Interviewer: The target is a bacterial acetylxylan esterase: MKTILCYGDSNTYGLKSDLLTRYAREERWTGILQKSLGEDYYVIEEGLGGRTTVWDDPIEEYKNGKKYLLPCLDSHKPIDLVIVMLGTNDLKSRFSVTPFDISVSVENIVKTLLKSDAGIDFEPPKVLLVTPVPIHSVGNRELDQMLPNMEERSEMLAEYYQNIAENYHVEYLNPGKEIEVNDTDGIHYTLKGHQQMASVMEKKIREILL

The starting binder is a 65-residue minibinder: DDDDDDDDDALNEELKEAIESYVPRHVSDDDDDDDAKDLYFRLAFMARQYGSGEKRRLIEYLKEN

This is the structural model for those sequences.
């Protein structure tokens, strides 16, 4: 049985664009993925709404992805593959960081994973770094204030993440614009988007864990 | 058990419904779609930070006002 840890934010959690309710287990991409992979795989859901790479959020408390990472790994080891999809919440204005700063933060996450003993036989797990799907403005005042220049800044992450994956010899996936994002908030996947993400992830996972 | 995770999901669905009922009663008219969306998101953002007790109190307030 291959163990896969999905370490992410609200789109891994399965938050709907109403910002309050969650897609059912069979509707969100991690649950769809578990069903399509079958019993030879175990998909662990570790999505948390608002999770950042390394930043403490003084407003939405307990969102620092780096601080929970090692306890999370210890709770679930041994892990064959860790999938990291983070960075979208880092774009919030209250963190005052650039896409470059986010890339250095993600590099820190990747390095932490590669130094861990959370994999098989106390080796590091395999790592898949995923560029978050770009987000877009829907003209909402509060969202535009919270996520300034969100299209441009979210689109800049891909090149940085690809370079990190190449430099650290970890697997890389950019799901791109094929994943449907709900125009209600411009951030969270539609049901179809979750189905599309599950399909892209399944293909990549089977390639990695041959 | 079923009373932890299922209760949270049901509570958030009830909260969504309470906000959706409240918002039309507290914007000027149907043509102010931006004002309705802003009020919805403000209430949703506030409520995301609440524990279950605070969410239940907010639901009661939204239903009564």
């Amino acid at each position: 049985m291959k163990t896969i840890l999905c370490y992410g934010d609200s789109n891994t959690y399965g938050l709907k664009s109403d910002l309050l309710t969650r897609y059912a287990r069979e509707e969100r991409w991690t649950g769809i993925l578990q069903k399509s992979l079958g019993e030879d795989y175990y998909v662990i859901e570790e999505g948390l709404g608002g999770r950042t790479t390394v930043w403490d959020d003084p407003i939405e408390e307990y969102k620092n992805g780096k601080k929970y990472l090692l306890p999370c790994l210890d709770s679930h080891k041994p892990i064959d593959l860790v999938i990291v999809m983070l960075g979208t919440n880092d774009l919030k204005s209250r963190f005052s960081v650039t896409p470059f700063d986010i890339s250095v933060s993600v590099e820190n996450i990747v390095k932490t994973l590669l130094k861990s003993d959370a994999g098989i036989d106390f080796e590091p797990p395999k790592v898949l770094l995923v560029t978050p799907v770009p987000i877009h403005s829907v003209g909402n005042r509060e969202l535009d204030q919270m996520l300034p220049n969100m299209e441009e800044r979210s689109e800049m992450l891909a090149e940085y993440y690809q370079n990190i994956a190449e430099n650290y010899h970890v697997e890389y996936l950019n799901p791109g614009k094929e994943i449907e994002v709900n125009d209600t908030d411009g951030i969270h996947y539609t049901l179809k988007g979750h189905q599309q993400m599950a399909s892209v992830m399944e293909k990549k996972i089977r390639e990695i864990l041959l | 058990d079923d009373d932890d995770d299922d209760d949270d999901d049901a509570l958030n669905e009830e909260l969504k419904e309470a906000i959706e009922s409240y918002v039309p009663r507290h914007v000027s008219d149907d043509d102010d779609d931006d004002d309705a969306k802003d009020l919805y998101f403000r209430l949703a953002f506030m409520a995301r930070q609440y524990g279950s007790g605070e969410k239940r109190r907010l639901i009661e307030y939204l239903k009564e006002n």

Where do they meet?

Designer: The binder's first two helices flank the target's loop at D18 to T21. The second also reaches the target's E60 and the stretch from N140 to M146, which mixes charged and hydrophobic side chains. All structures and binding effects here are a model's predictions, not measurements.

Interviewer: How does D38->A, in the binder's second helix, affect recognition?

Designer: Predicted recognition improves greatly. Alanine gives up a hydrogen bond to the target's N140 and a salt bridge with R141, but still rests against R141. The binder's K37 gains a hydrogen bond to the target's V138 backbone. Perhaps a small, neutral residue beside the target's acidic E142 lets the helix settle better. This becomes the parent, the design we build on.

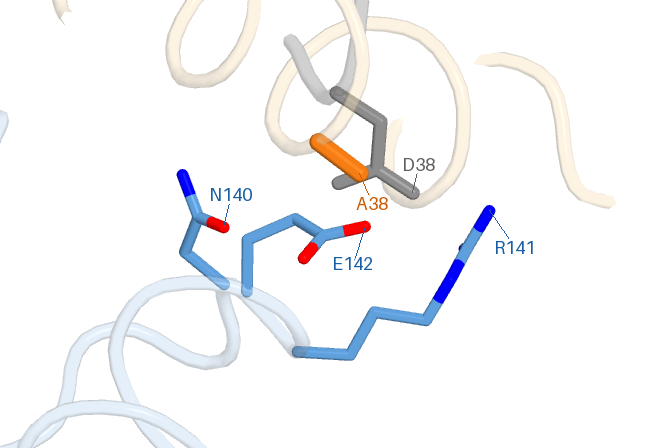
D38->A beside the target's N140, R141 and E142, with the old side chain gray, the new one orange and target residues blue. Each close-up shows one of several predicted models, with close polar atoms joined by dashes; a bond that most other predictions lack is treated as absent in the text.

Interviewer: Do A38->S, M46->Y, A47->D and R48->M together hurt or help?

Designer: They are predicted to hurt badly, leaving no reliable pose. Methionine cannot keep R48's salt bridge with the target's E60, and aspartate brings charge near the target's hydrophobic L20, but the blame cannot be divided.

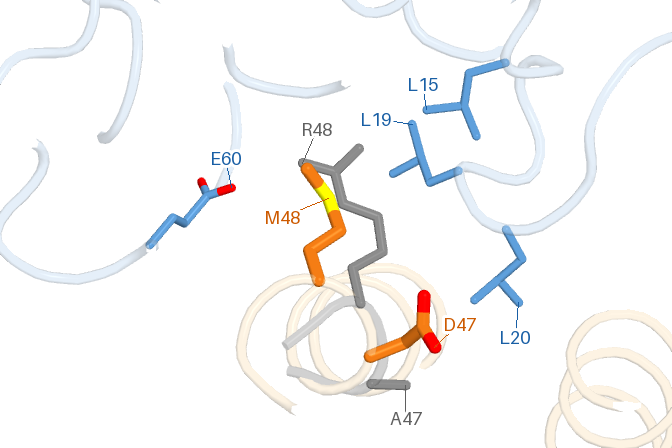
R48->M and A47->D with the target's L15, L19, L20 and E60.

Interviewer: If we introduce F41->L and A44->E, should we expect improvement?

Designer: No, expect a steep decline, with no convincing placement. The binder's F41 lies against the target's L19, E142, L143 and M146, and A44 against L19 and L20. A smaller side chain and an added charge may both suit this greasy patch poorly.

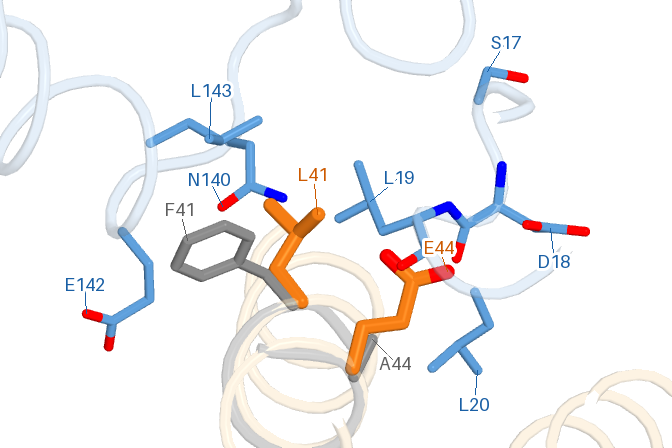
F41->L and A44->E, overlaid on the parent's pose, near the target's L19, L20 and L143.

Interviewer: What do F45->Y and R48->Q do to recognition?

Designer: It improves in the model. Phenylalanine only touches the target's I59 and E60, whereas tyrosine hydrogen-bonds to E60 and R94 and contacts M146, so its hydroxyl seems to suit this polar edge. Glutamine trades the E60 salt bridge for a hydrogen bond to the target's L19 backbone. Either may contribute, and both join the parent.

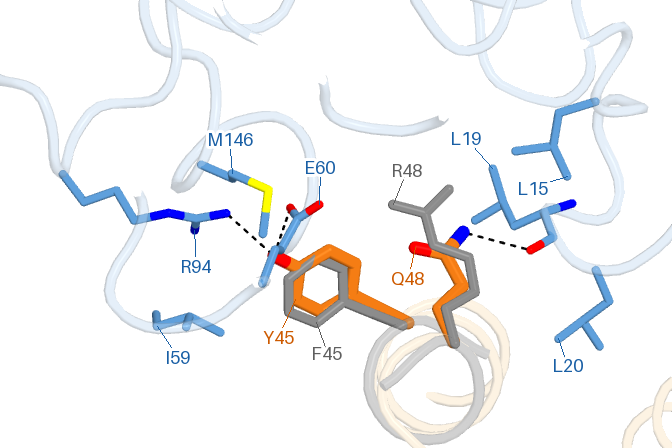
F45->Y and R48->Q among the target's L19, E60, R94 and M146.

Interviewer: Do E13->K, K37->V, A38->I and R42->H help or hurt?

Designer: They hurt predicted binding. K13 keeps its contact with the target's T21, and I38 and H42 reach the target's E142. But valine loses K37's hydrogen bonds to the target's V138 and N140, a plausible cost.

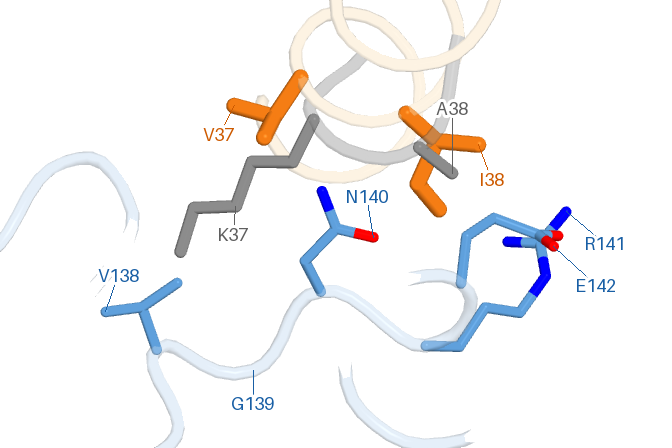
A38->I and K37->V along the target's V138 to E142.

Interviewer: Should A38->E with Y45->S improve the binder?

Designer: No, expect a large decline. Glutamate forms a salt bridge with the target's R141 but sits near the like-charged E142, and the binder's K37 loses its hold. Serine is too short to keep tyrosine's hydrogen bonds.

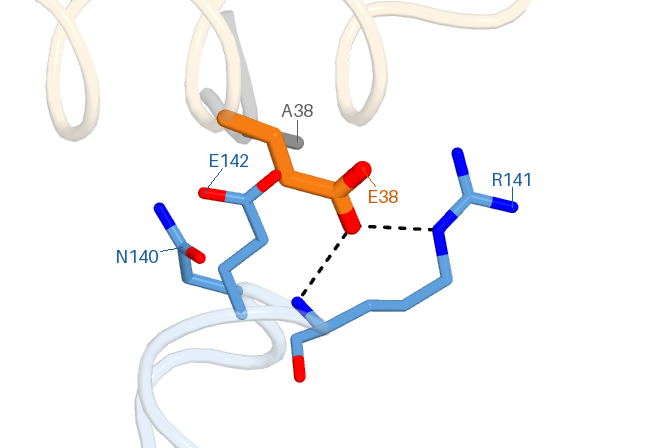
A38->E beside the target's N140, R141 and E142.

Interviewer: How does recognition respond to D5->E, E13->A, E17->A and D30->G?

Designer: It looks essentially the same in the prediction, so the parent stays. Of these positions, only 13 has a steady contact, with the target's T21, and weakening it seems to cost little.

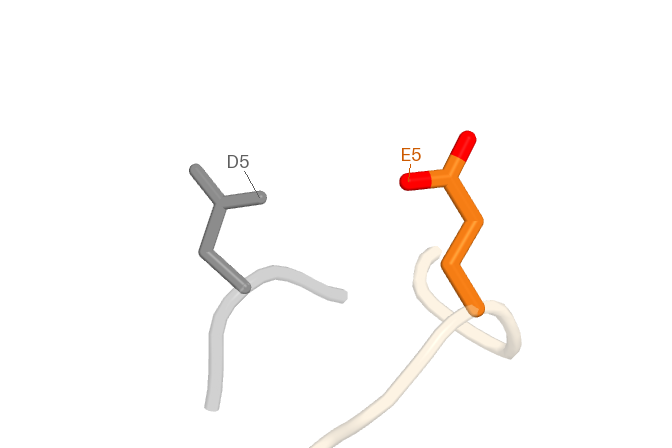
D5->E, with the parent overlaid on the variant's pose and no target residue close enough to draw.

Interviewer: Does D5->E alone hurt or help?

Designer: Neither, the model suggests. This time the longer acid in the first helix reaches the target's R22 and R28. Those salt bridges are absent from the previous variant, so they may be easily broken.

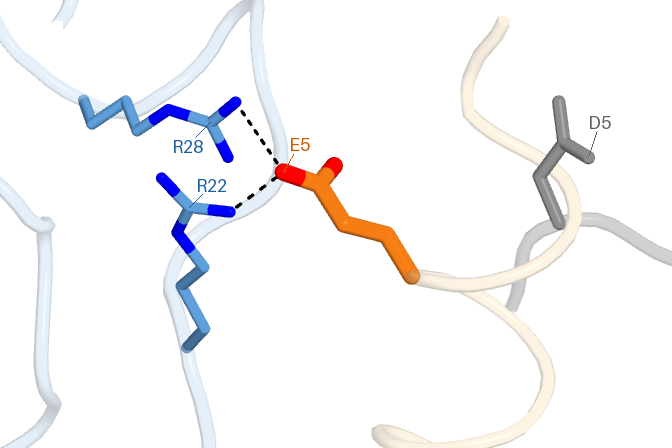
D5->E near the target's R22 and R28, with the parent overlaid on the variant's pose.

Interviewer: Should we expect more from E13->A with D34->E?

Designer: No, expect no meaningful change. Alanine again only grazes the target's T21, and either acid at 34 merely brushes the target's G139 and R141.

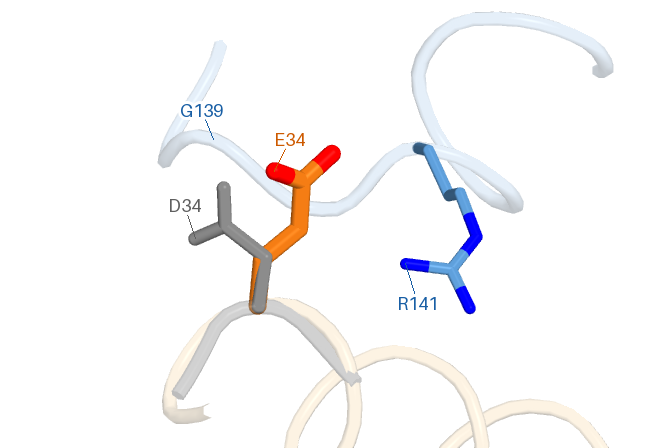
D34->E near the target's G139 and R141.

Interviewer: How do D5->E, D8->E, D9->N and K16->V affect recognition?

Designer: Predicted recognition improves. In the binder's first helix, E5 pairs with the target's R22, R25 and R28, N9 hydrogen-bonds to the R22 backbone, and E8 just grazes Y13. Valine gives up a salt bridge with the target's D18 but adds nonpolar contact with L20. D5->E alone makes no difference, so the gain probably needs at least one other mutation. All four enter the parent.

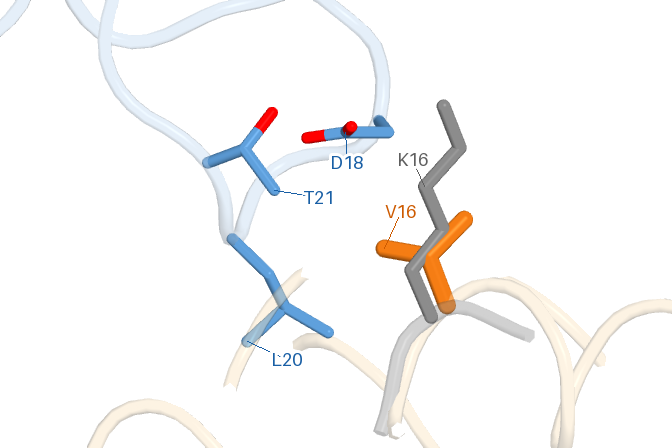
K16->V beside the target's D18, L20 and T21.

Interviewer: Do N12->S and Y45->W hurt or help?

Designer: They hurt considerably in the model. Serine preserves asparagine's contacts with the target's L20 and T21, so suspicion falls on tryptophan. It lies against the target's I59 and E60 but loses the hydrogen bonds to E60 and R94.

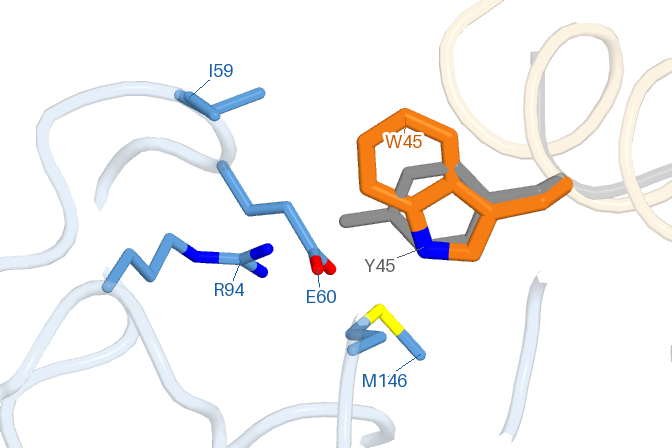
Y45->W among the target's I59, E60, R94 and M146.

Interviewer: Would E5->I, V16->A, K37->S and Y45->R improve things?

Designer: No, expect a sharp decline. Isoleucine forfeits the salt bridges, alanine hardly reaches the target's D18 and L20, and serine keeps only the backbone bond to N140. Arginine pairs with the target's E60 but approaches the positive R94, where neutral tyrosine can bond to both.

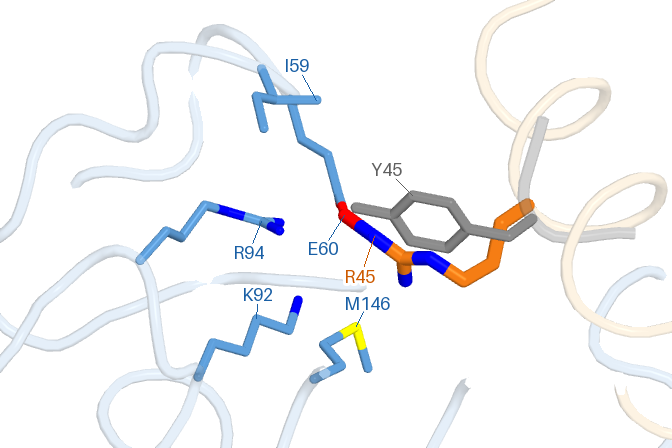
Y45->R near the target's E60, R94 and M146.

Interviewer: What happens to recognition with D1->E, E5->D, L15->I and Y40->E?

Designer: It is predicted to suffer. Isoleucine still touches the target's L20, but the shorter D5 loses the arginines. E40 loses tyrosine's packing and hydrogen bond with the target's D18, an acid that may repel it.

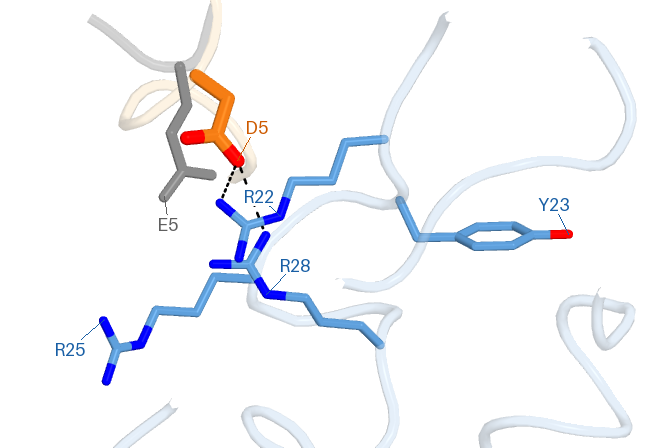
E5->D near the target's R22, R25 and R28.

Interviewer: Does G53->R hurt or help?

Designer: Neither, by the prediction. In the binder's third helix, neither residue makes steady contact with the target.

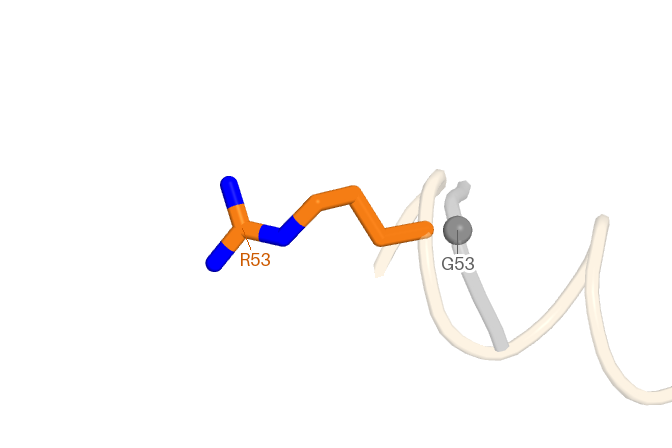
G53->R, with no target residue close enough to draw.

Interviewer: Should we expect improvement from K37->W and Q48->V?

Designer: No, expect a large decline. Tryptophan gains contacts with the target's T184 and D185 but loses the hydrogen bond to V138, while valine loses the one to L19. The new contacts apparently do not compensate.

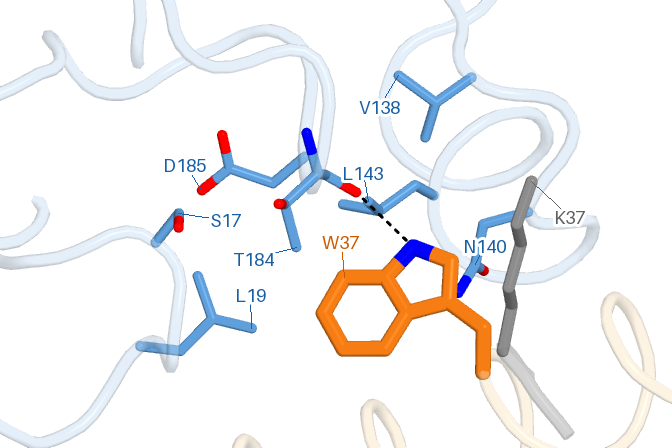
K37->W among the target's V138, N140, T184 and D185.

Interviewer: How do K37->I, F41->E, R42->Y and Q48->I affect recognition?

Designer: Predicted recognition suffers severely, and no dependable pose emerges. The side chains that bond to the target's V138, E142 and L19 are gone, and an acid replaces the ring on the hydrophobic patch. Any of these could matter.

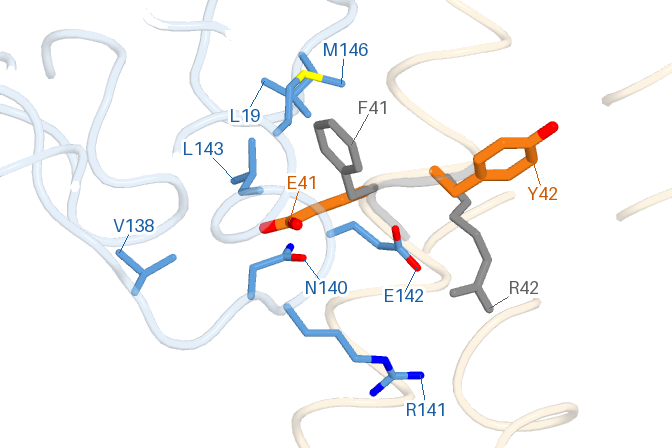
F41->E and R42->Y, overlaid on the parent's pose, near the target's L19, E142, L143 and M146.

Interviewer: Which design comes out best overall?

Designer: The one carrying D5->E, D8->E, D9->N, K16->V, D38->A, F45->Y and R48->Q. It is predicted to bind far better than the start, with a confidently modelled interface. Its sequence is: DDDDEDDENALNEELVEAIESYVPRHVSDDDDDDDAKALYFRLAYMAQQYGSGEKRRLIEYLKEN

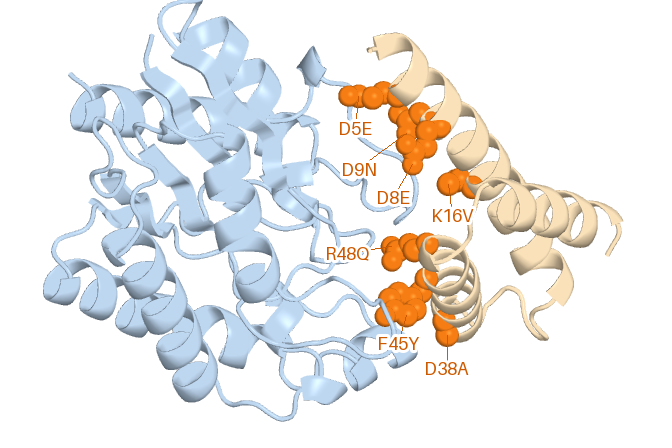
The final complex, with the target pale blue, the binder pale orange and side chains changed from the start as orange spheres.

Interviewer: So what does this target want from a binder?

Designer: The predictions favor a nonpolar center, with the binder's F41 and small A44 against the target's L19, L20, L143 and M146. Around it, they favor alanine at 38 and well-placed hydrogen bonds: Y45 to the target's E60 and R94, and K37, Y40 and Q48 to its backbone. On the first helix, the favored combination has valine at 16 against the target's L20, with N9 and E5 by its arginine-rich patch.

They disfavor acids at 38, 40, 41 and 44, and replacing K37, F41 or Y45. Most of that evidence comes from combined mutations, so individual roles remain inferences. Nor is a salt bridge automatically worth having: the clearest single gain comes from a mutation that removes one.